# Side-chain replacements in a nanobody against an ImmA/IrrE family metallo-endopeptidase

The helical site on this ImmA/IrrE family metallo-endopeptidase from Eubacteriales mixes leucines and methionines with charged side chains. A binder must cover the nonpolar surface while accommodating charges that are costly to remove from water. None of these nanobodies was made or assayed; structures and outcomes alike were computed.

Target: MSLCEVVEKDSVIAELVDLGKRKDLEIIIKPFKSRARGLMVGKTIAIRKGLSIEEMRYTLAHEMAHAYLHSDKGNTIFSEKHSEYEEQADRAAMMLLDLLEKKKALN

Starting nanobody: EVQLVESGGGVVQPGGSLRLSCAASGSIPSLYSMAWYRQAPGKQRELVALITASGNTWSADSVKGRFTISRVNAKDTVYLQMNSLRPEDTALYYCYMLYVEDSRLFDYWGQGTLVTVSS

Numbering is sequential along each chain rather than by an antibody scheme. Replaced residues are the binder's, and their contact partners are the target's. Each step was compared with the baseline, the best design up to that point.

## The helix from Arg91 to Leu106

Step 1 combined Thr52Ser and Ser54Gly in CDR2, where both original residues hydrogen-bonded to target Asp98. Predicted affinity fell. Ser52 kept its bond, but Gly54 only grazed the target, suggesting that the carboxylate had lost a useful partner.

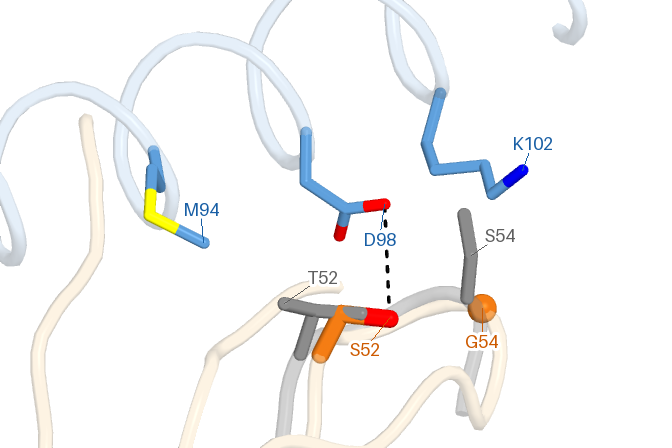
Thr52Ser and Ser54Gly near target Met94, Asp98 and Lys102, with old side chains gray, new ones orange and target residues blue. The close-ups each come from a single predicted structure, whose polar contacts are dashed; the discussion ignores those that don't recur across predictions.

Step 2 made Ser33Asn alone, at a CDR1 position resting against Met95. The result was a fall in predicted affinity. Asn33 bonded to the Met95 backbone and reached Leu99, but burying a larger polar group there probably cost more than it returned.

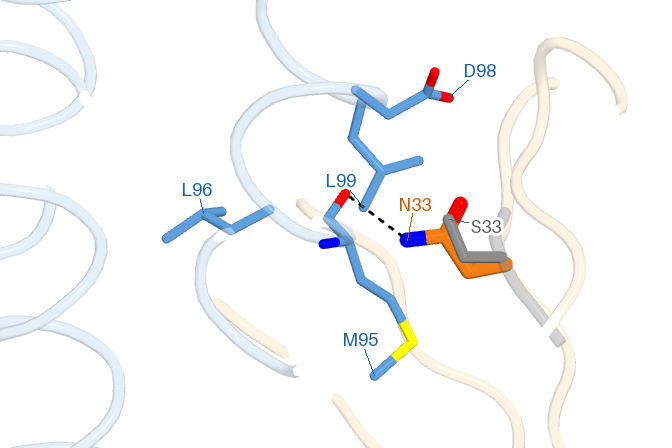
Ser33Asn near target Met95 and Leu99.

Step 3 combined Leu31Met in CDR1 with Val100Ile and Leu105Asp in CDR3. Leu31 had touched Lys102, Lys103 and Leu106; Val100, Leu100; and Leu105, Tyr68 and Leu96. Predicted affinity fell sharply. Met31 kept its partners and Ile100 added more, but Asp105 lost steady contact, plausibly because a carboxylate suited that nonpolar patch poorly.

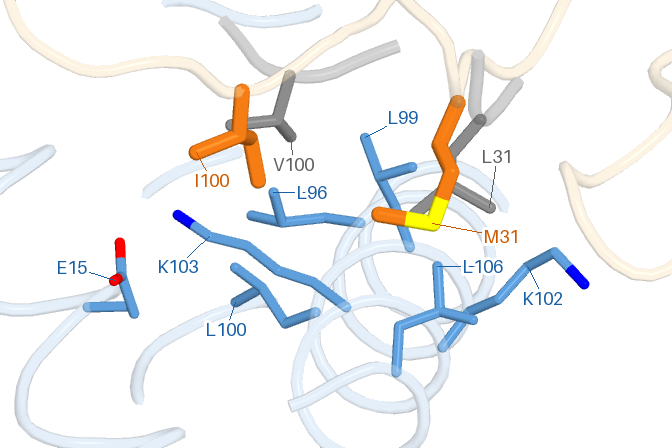
Val100Ile and Leu31Met near target Leu100, Lys103 and Leu106.

Step 4 introduced Leu31Ile, against the same lysines and leucine; Thr52Ile, at the bond to Asp98; and Tyr96Phe, where CDR3 skimmed Leu69 and Met95. Predicted affinity dropped. Ile31 held its contacts and Phe96 met Met95, while Ile52 lay against Asp98 without a hydroxyl to offer it, a possible cause.

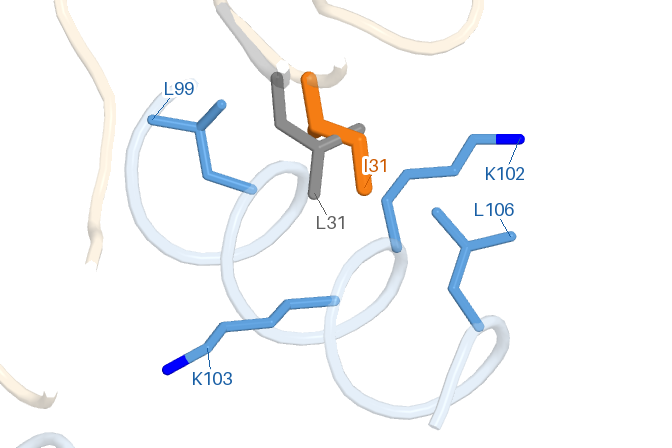
Leu31Ile near target Lys102, Lys103 and Leu106.

Step 5 paired Ser33Ala, beside Met95, with Val100Thr, beside Leu100. Predicted affinity rose, and this became the baseline. Ala33 still touched Met95, perhaps a better match without the hydroxyl, and Thr100 hydrogen-bonded to Lys103. Their contributions could not be separated.

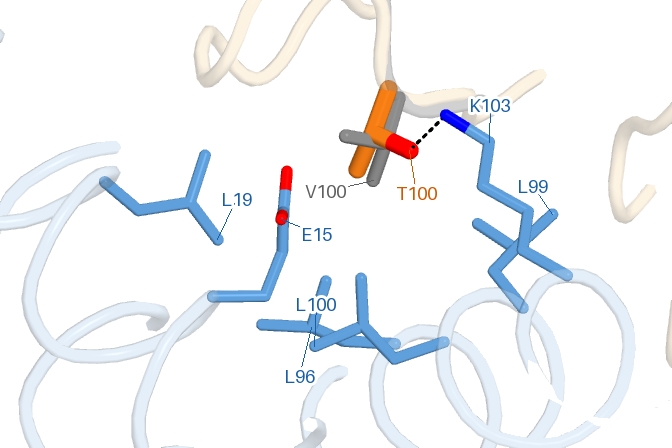
Val100Thr near target Leu100 and Lys103.

Step 6 made Trp58Tyr in CDR2, against Arg91 and Met94; Thr100Val, at the Lys103 bond; and Phe106Leu, at a CDR3 position without steady contact. Predicted affinity rose, and all three were carried forward. Tyr58 kept both partners, Val100 returned to Leu100, and binder Leu106 stayed clear of the target. The Lys103 bond thus seemed dispensable, although the source of the gain was unresolved.

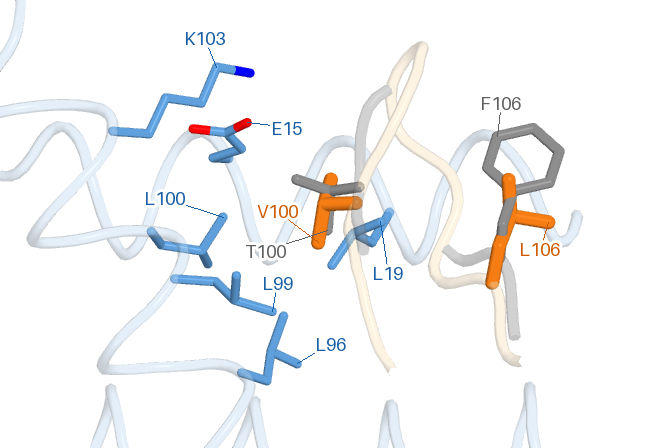
Thr100Val and Phe106Leu, shown with target Leu100 and Lys103.

## The surface around Met95 and Leu69

Step 7 combined Leu50Gln and Ala53Asn in CDR2 with Leu98Glu in CDR3. Leu50 had touched Arg91 and Met95, the Ala53 backbone had bonded to Asp98, and Leu98 had touched Leu69 and Met95. Predicted affinity fell steeply. No reliable binding geometry emerged, possibly because polar groups now faced the methionine.

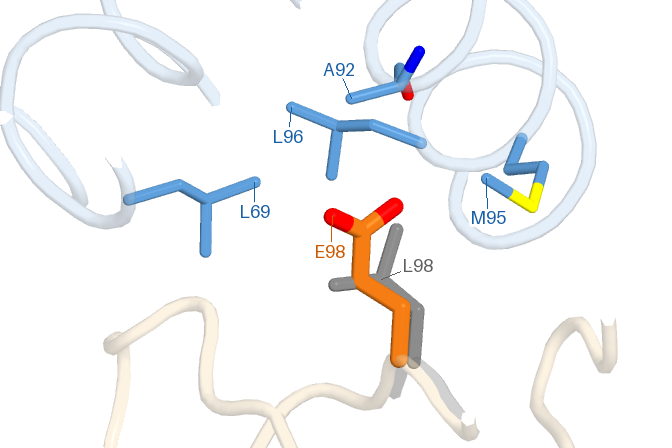
Leu98Glu laid onto the earlier design's pose, near target Leu69 and Met95.

Step 8 made Tyr32Leu in CDR1, Tyr96Phe, and Arg104Gln in CDR3. Tyr32 had brushed Leu99, Tyr96 had brushed Leu69 and Met95, and Arg104 had lain against the like-charged Arg22. A large fall in predicted affinity followed. The nanobody could not be placed with confidence, so no contacts explained it.

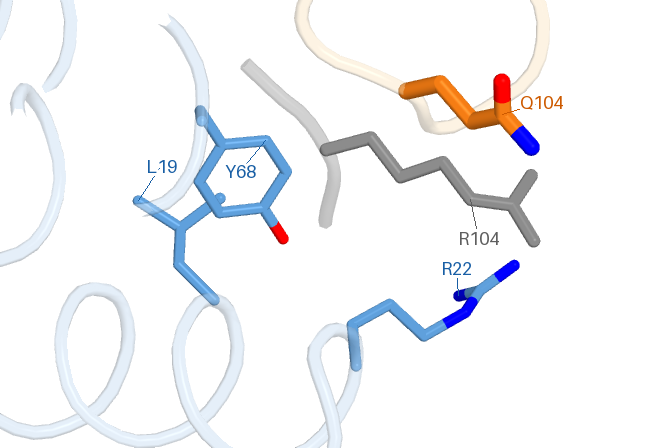
Arg104Gln laid onto the earlier design's pose, near target Arg22.

Step 9 introduced Leu50Glu, against Arg91 and Met95, with Tyr99Glu and Asp107Gly in CDR3, where Tyr99 grazed Leu99 and Asp107 touched Leu69. Predicted affinity fell markedly. Glu50 formed a salt bridge with Arg91 but put charge beside Met95, Glu99 remained peripheral, and Gly107 lost contact. The ion pair apparently could not cover these costs.

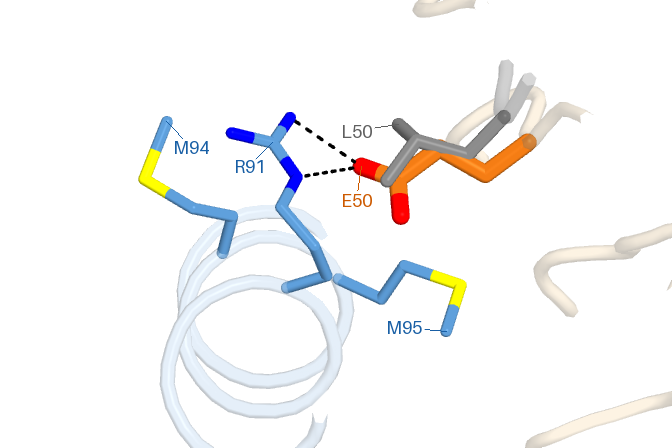
Leu50Glu near target Arg91 and Met95.

## The patch at Tyr68 and its surroundings

Step 10 combined Met34Tyr in CDR1, Tyr58Ile and Leu105Trp. Met34 had scarcely reached Met95, Tyr58 had touched Arg91 and Met94, and Leu105 had covered Tyr68, Leu69 and Leu96. Predicted affinity was essentially unchanged, and the baseline stood. Tyr34 and Ile58 kept similar contacts, while Trp105 also reached Ala65.

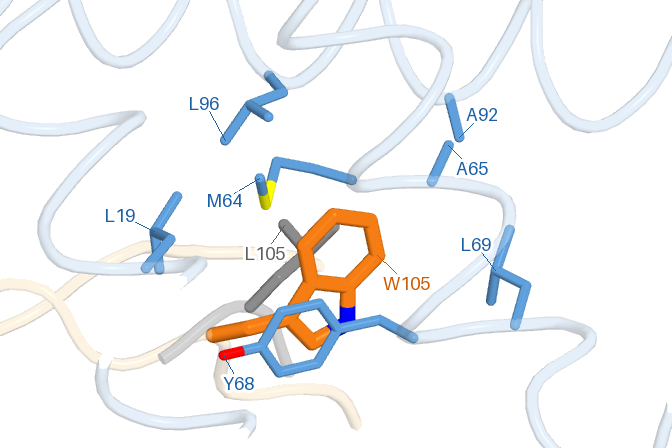
Leu105Trp near target Ala65, Tyr68, Leu69 and Leu96.

Step 11 made Leu105Trp alone, over Tyr68, Leu69 and Leu96. Predicted affinity rose, giving a new baseline. The indole again extended to Ala65 and probably filled the patch better, although binder Thr52 lost its bond to Asp98. By inference, Met34Tyr and Tyr58Ile together had offset this gain in step 10.

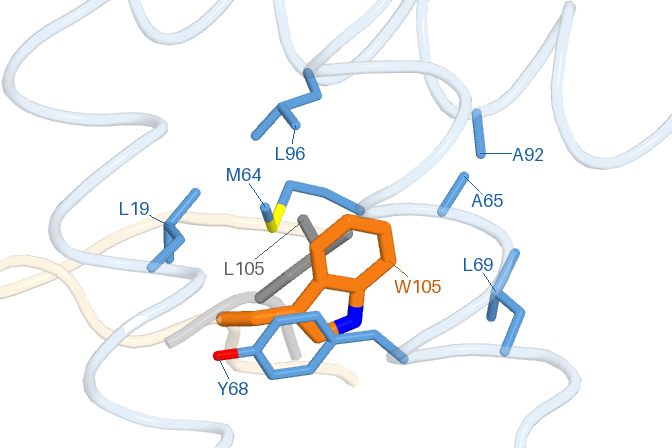
Leu105Trp near target Ala65, Tyr68, Leu69 and Leu96.

Step 12 paired Leu98Met, then against Leu99, with Arg104Pro, against Arg22. Predicted affinity fell substantially. Met98 added Met95 and Leu96, and Pro104 still touched Arg22, but framework contacts with target Gln88 disappeared. Proline may have strained the loop next to Trp105.

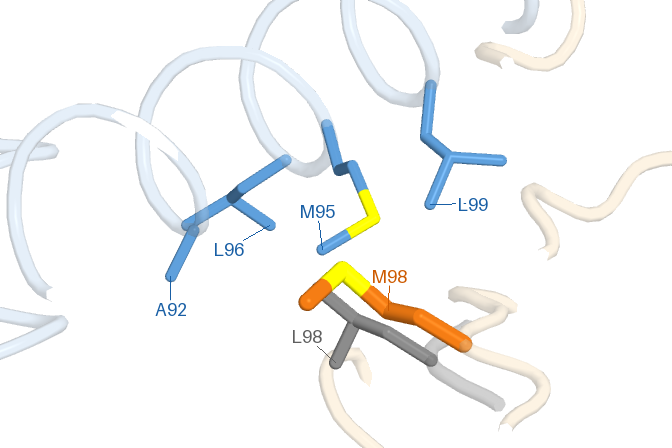
Leu98Met near target Met95, Leu96 and Leu99.

Step 13 made Tyr58Trp and Arg104Ser. Tyr58, against Arg91 and Met94, by now also bonded to Glu87, while Arg104 touched Arg22. Predicted affinity held about level, and the baseline was retained. Trp58 touched the same residues without the bond, and Ser104 barely reached Arg22, suggesting tolerance at both positions unless opposing effects cancelled.

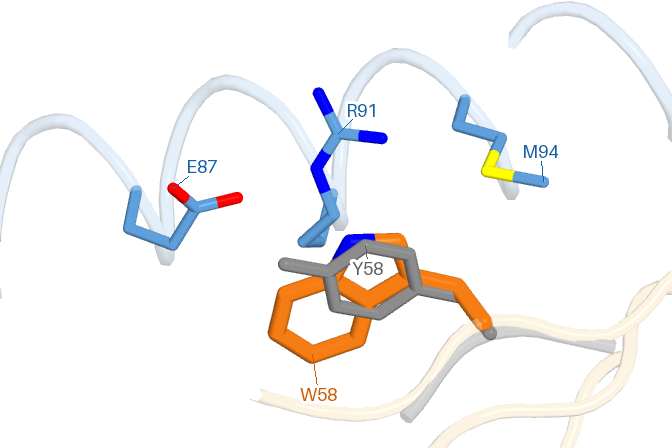
Tyr58Trp near target Glu87, Arg91 and Met94.

## The nonpolar center and its charged rim

Step 14 combined Leu50Lys, against Arg91, Met94 and Met95, with Val100Ile, against Leu100. Predicted affinity dropped sharply. Lys50 lost Met94 and brought positive charge to Arg91, a likely penalty. Ile100 added Leu19 and Leu96, though crowding there could not be excluded.

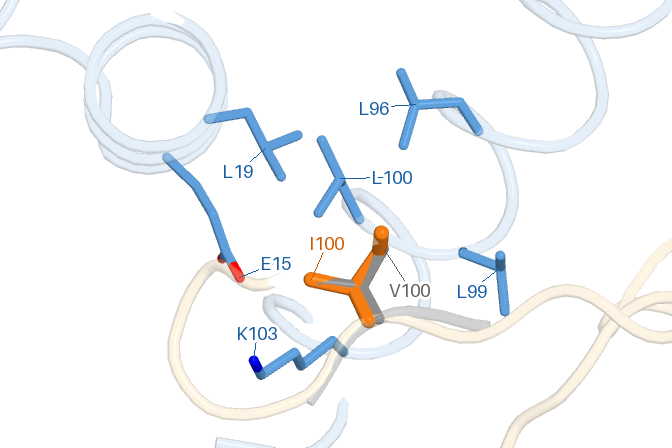
Val100Ile near target Leu19, Leu96 and Leu100.

Step 15 made Asp102Ala and Ser103Arg in CDR3, where both backbones hydrogen-bonded to Arg22. Predicted affinity fell far below the baseline. Arg103 kept its bond and gained a salt bridge with Asp18, but Ala102 lost its hold. Making the loop more positive beside Arg22 may have outweighed the new pairing.

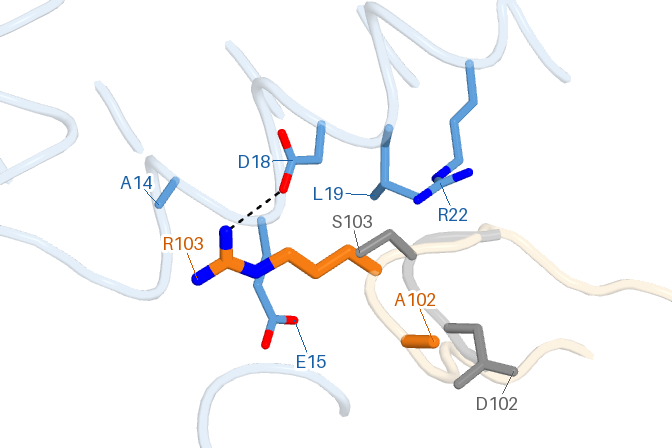
Ser103Arg and Asp102Ala near target Glu15, Asp18 and Arg22.

Step 16 paired Leu98Phe, against Leu99, with Arg104Gln, against Arg22. Predicted affinity declined. Gln104 kept its contact and Phe98 added Met95 and Leu96, but binder Trp105 lost Leu96, hinting that the new ring had displaced it.

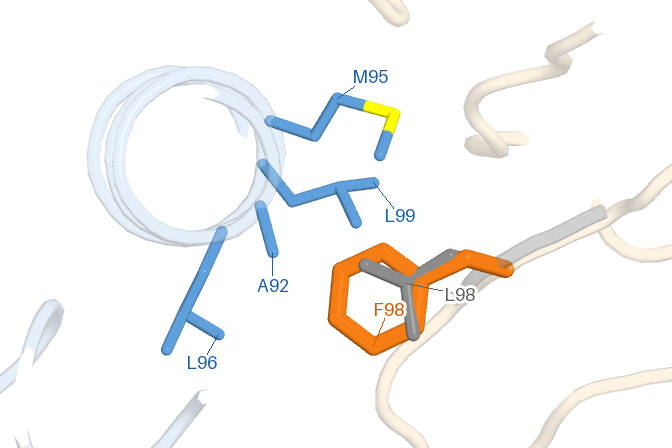
Leu98Phe near target Met95, Leu96 and Leu99.

Step 17 made Tyr96Val alone, at a ring now resting on Leu69. The fall in predicted affinity was large. Val96 made no steady contact, and binder Ala35, Tyr37 and Gln44 also lost contacts. The tyrosine probably both reached the target and supported neighboring side chains.

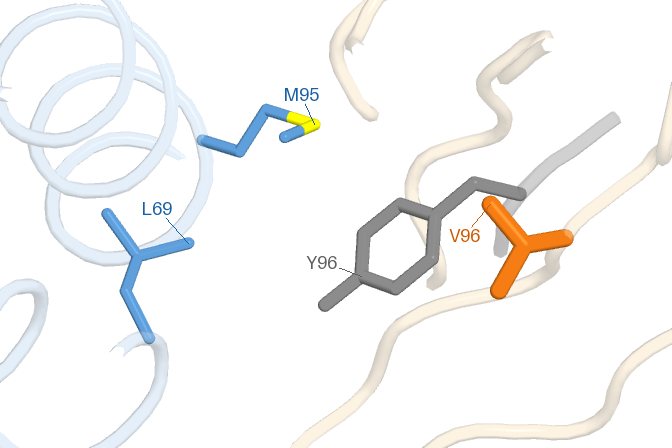
Tyr96Val near target Leu69 and Met95.

Step 18 combined Leu31Glu, against Lys102, Lys103 and Leu106, with Ser103Asn and Arg104Glu, both at Arg22. Predicted affinity fell heavily. Glu31 and Glu104 formed salt bridges with Lys102 and Arg22, respectively, but Glu31 lost Lys103 and Asn103 lost the backbone bond. Such ion pairs, competing with water, may have been worth less than the contacts surrendered.

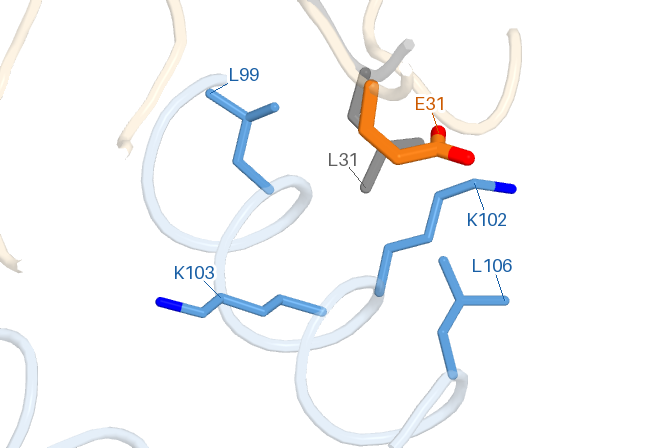
Leu31Glu near target Lys102, Lys103 and Leu106.

## What the predictions favor

The best design came from step 11. It carried Ser33Ala, Trp58Tyr, Leu105Trp and Phe106Leu, and had a confidently modelled interface and much higher predicted affinity than the starting nanobody.

Final nanobody: EVQLVESGGGVVQPGGSLRLSCAASGSIPSLYAMAWYRQAPGKQRELVALITASGNTYSADSVKGRFTISRVNAKDTVYLQMNSLRPEDTALYYCYMLYVEDSRWLDYWGQGTLVTVSS

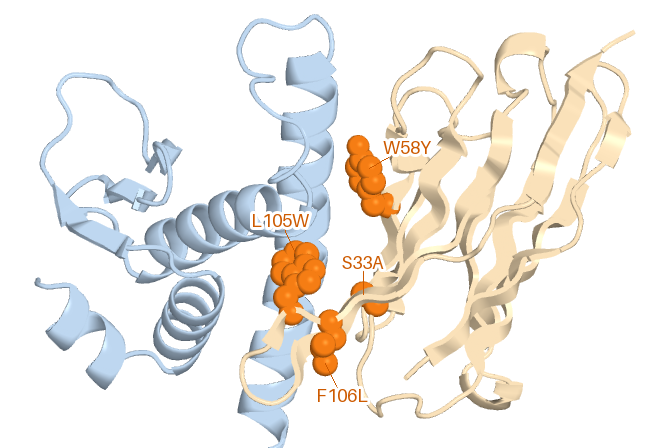
The final complex, with the target pale blue, the binder pale orange and side chains that differ from the start as orange spheres.

The predictions favored close-fitting nonpolar cover for the target's helices. Single replacements gave the clearest guidance: tryptophan at binder position 105 over Ala65, Tyr68, Leu69 and Leu96, tyrosine rather than valine at 96, and a small residue rather than asparagine at 33, beside Met95.

Combined replacements suggested, less certainly, keeping leucines at binder positions 31, 50 and 98 and valine at 100. Position 58 accepted either tyrosine or tryptophan against Arg91 and Met94. The favored polar contacts were hydrogen bonds from Ala53 and Ser54 to target Asp98, and from the Asp102 and Ser103 backbones to target Arg22.

The predictions argued against charged or polar groups at binder positions 50, 98 and 105, and against extra bulk at 98 or 100, even where it added contacts. No step that introduced a salt bridge raised predicted affinity.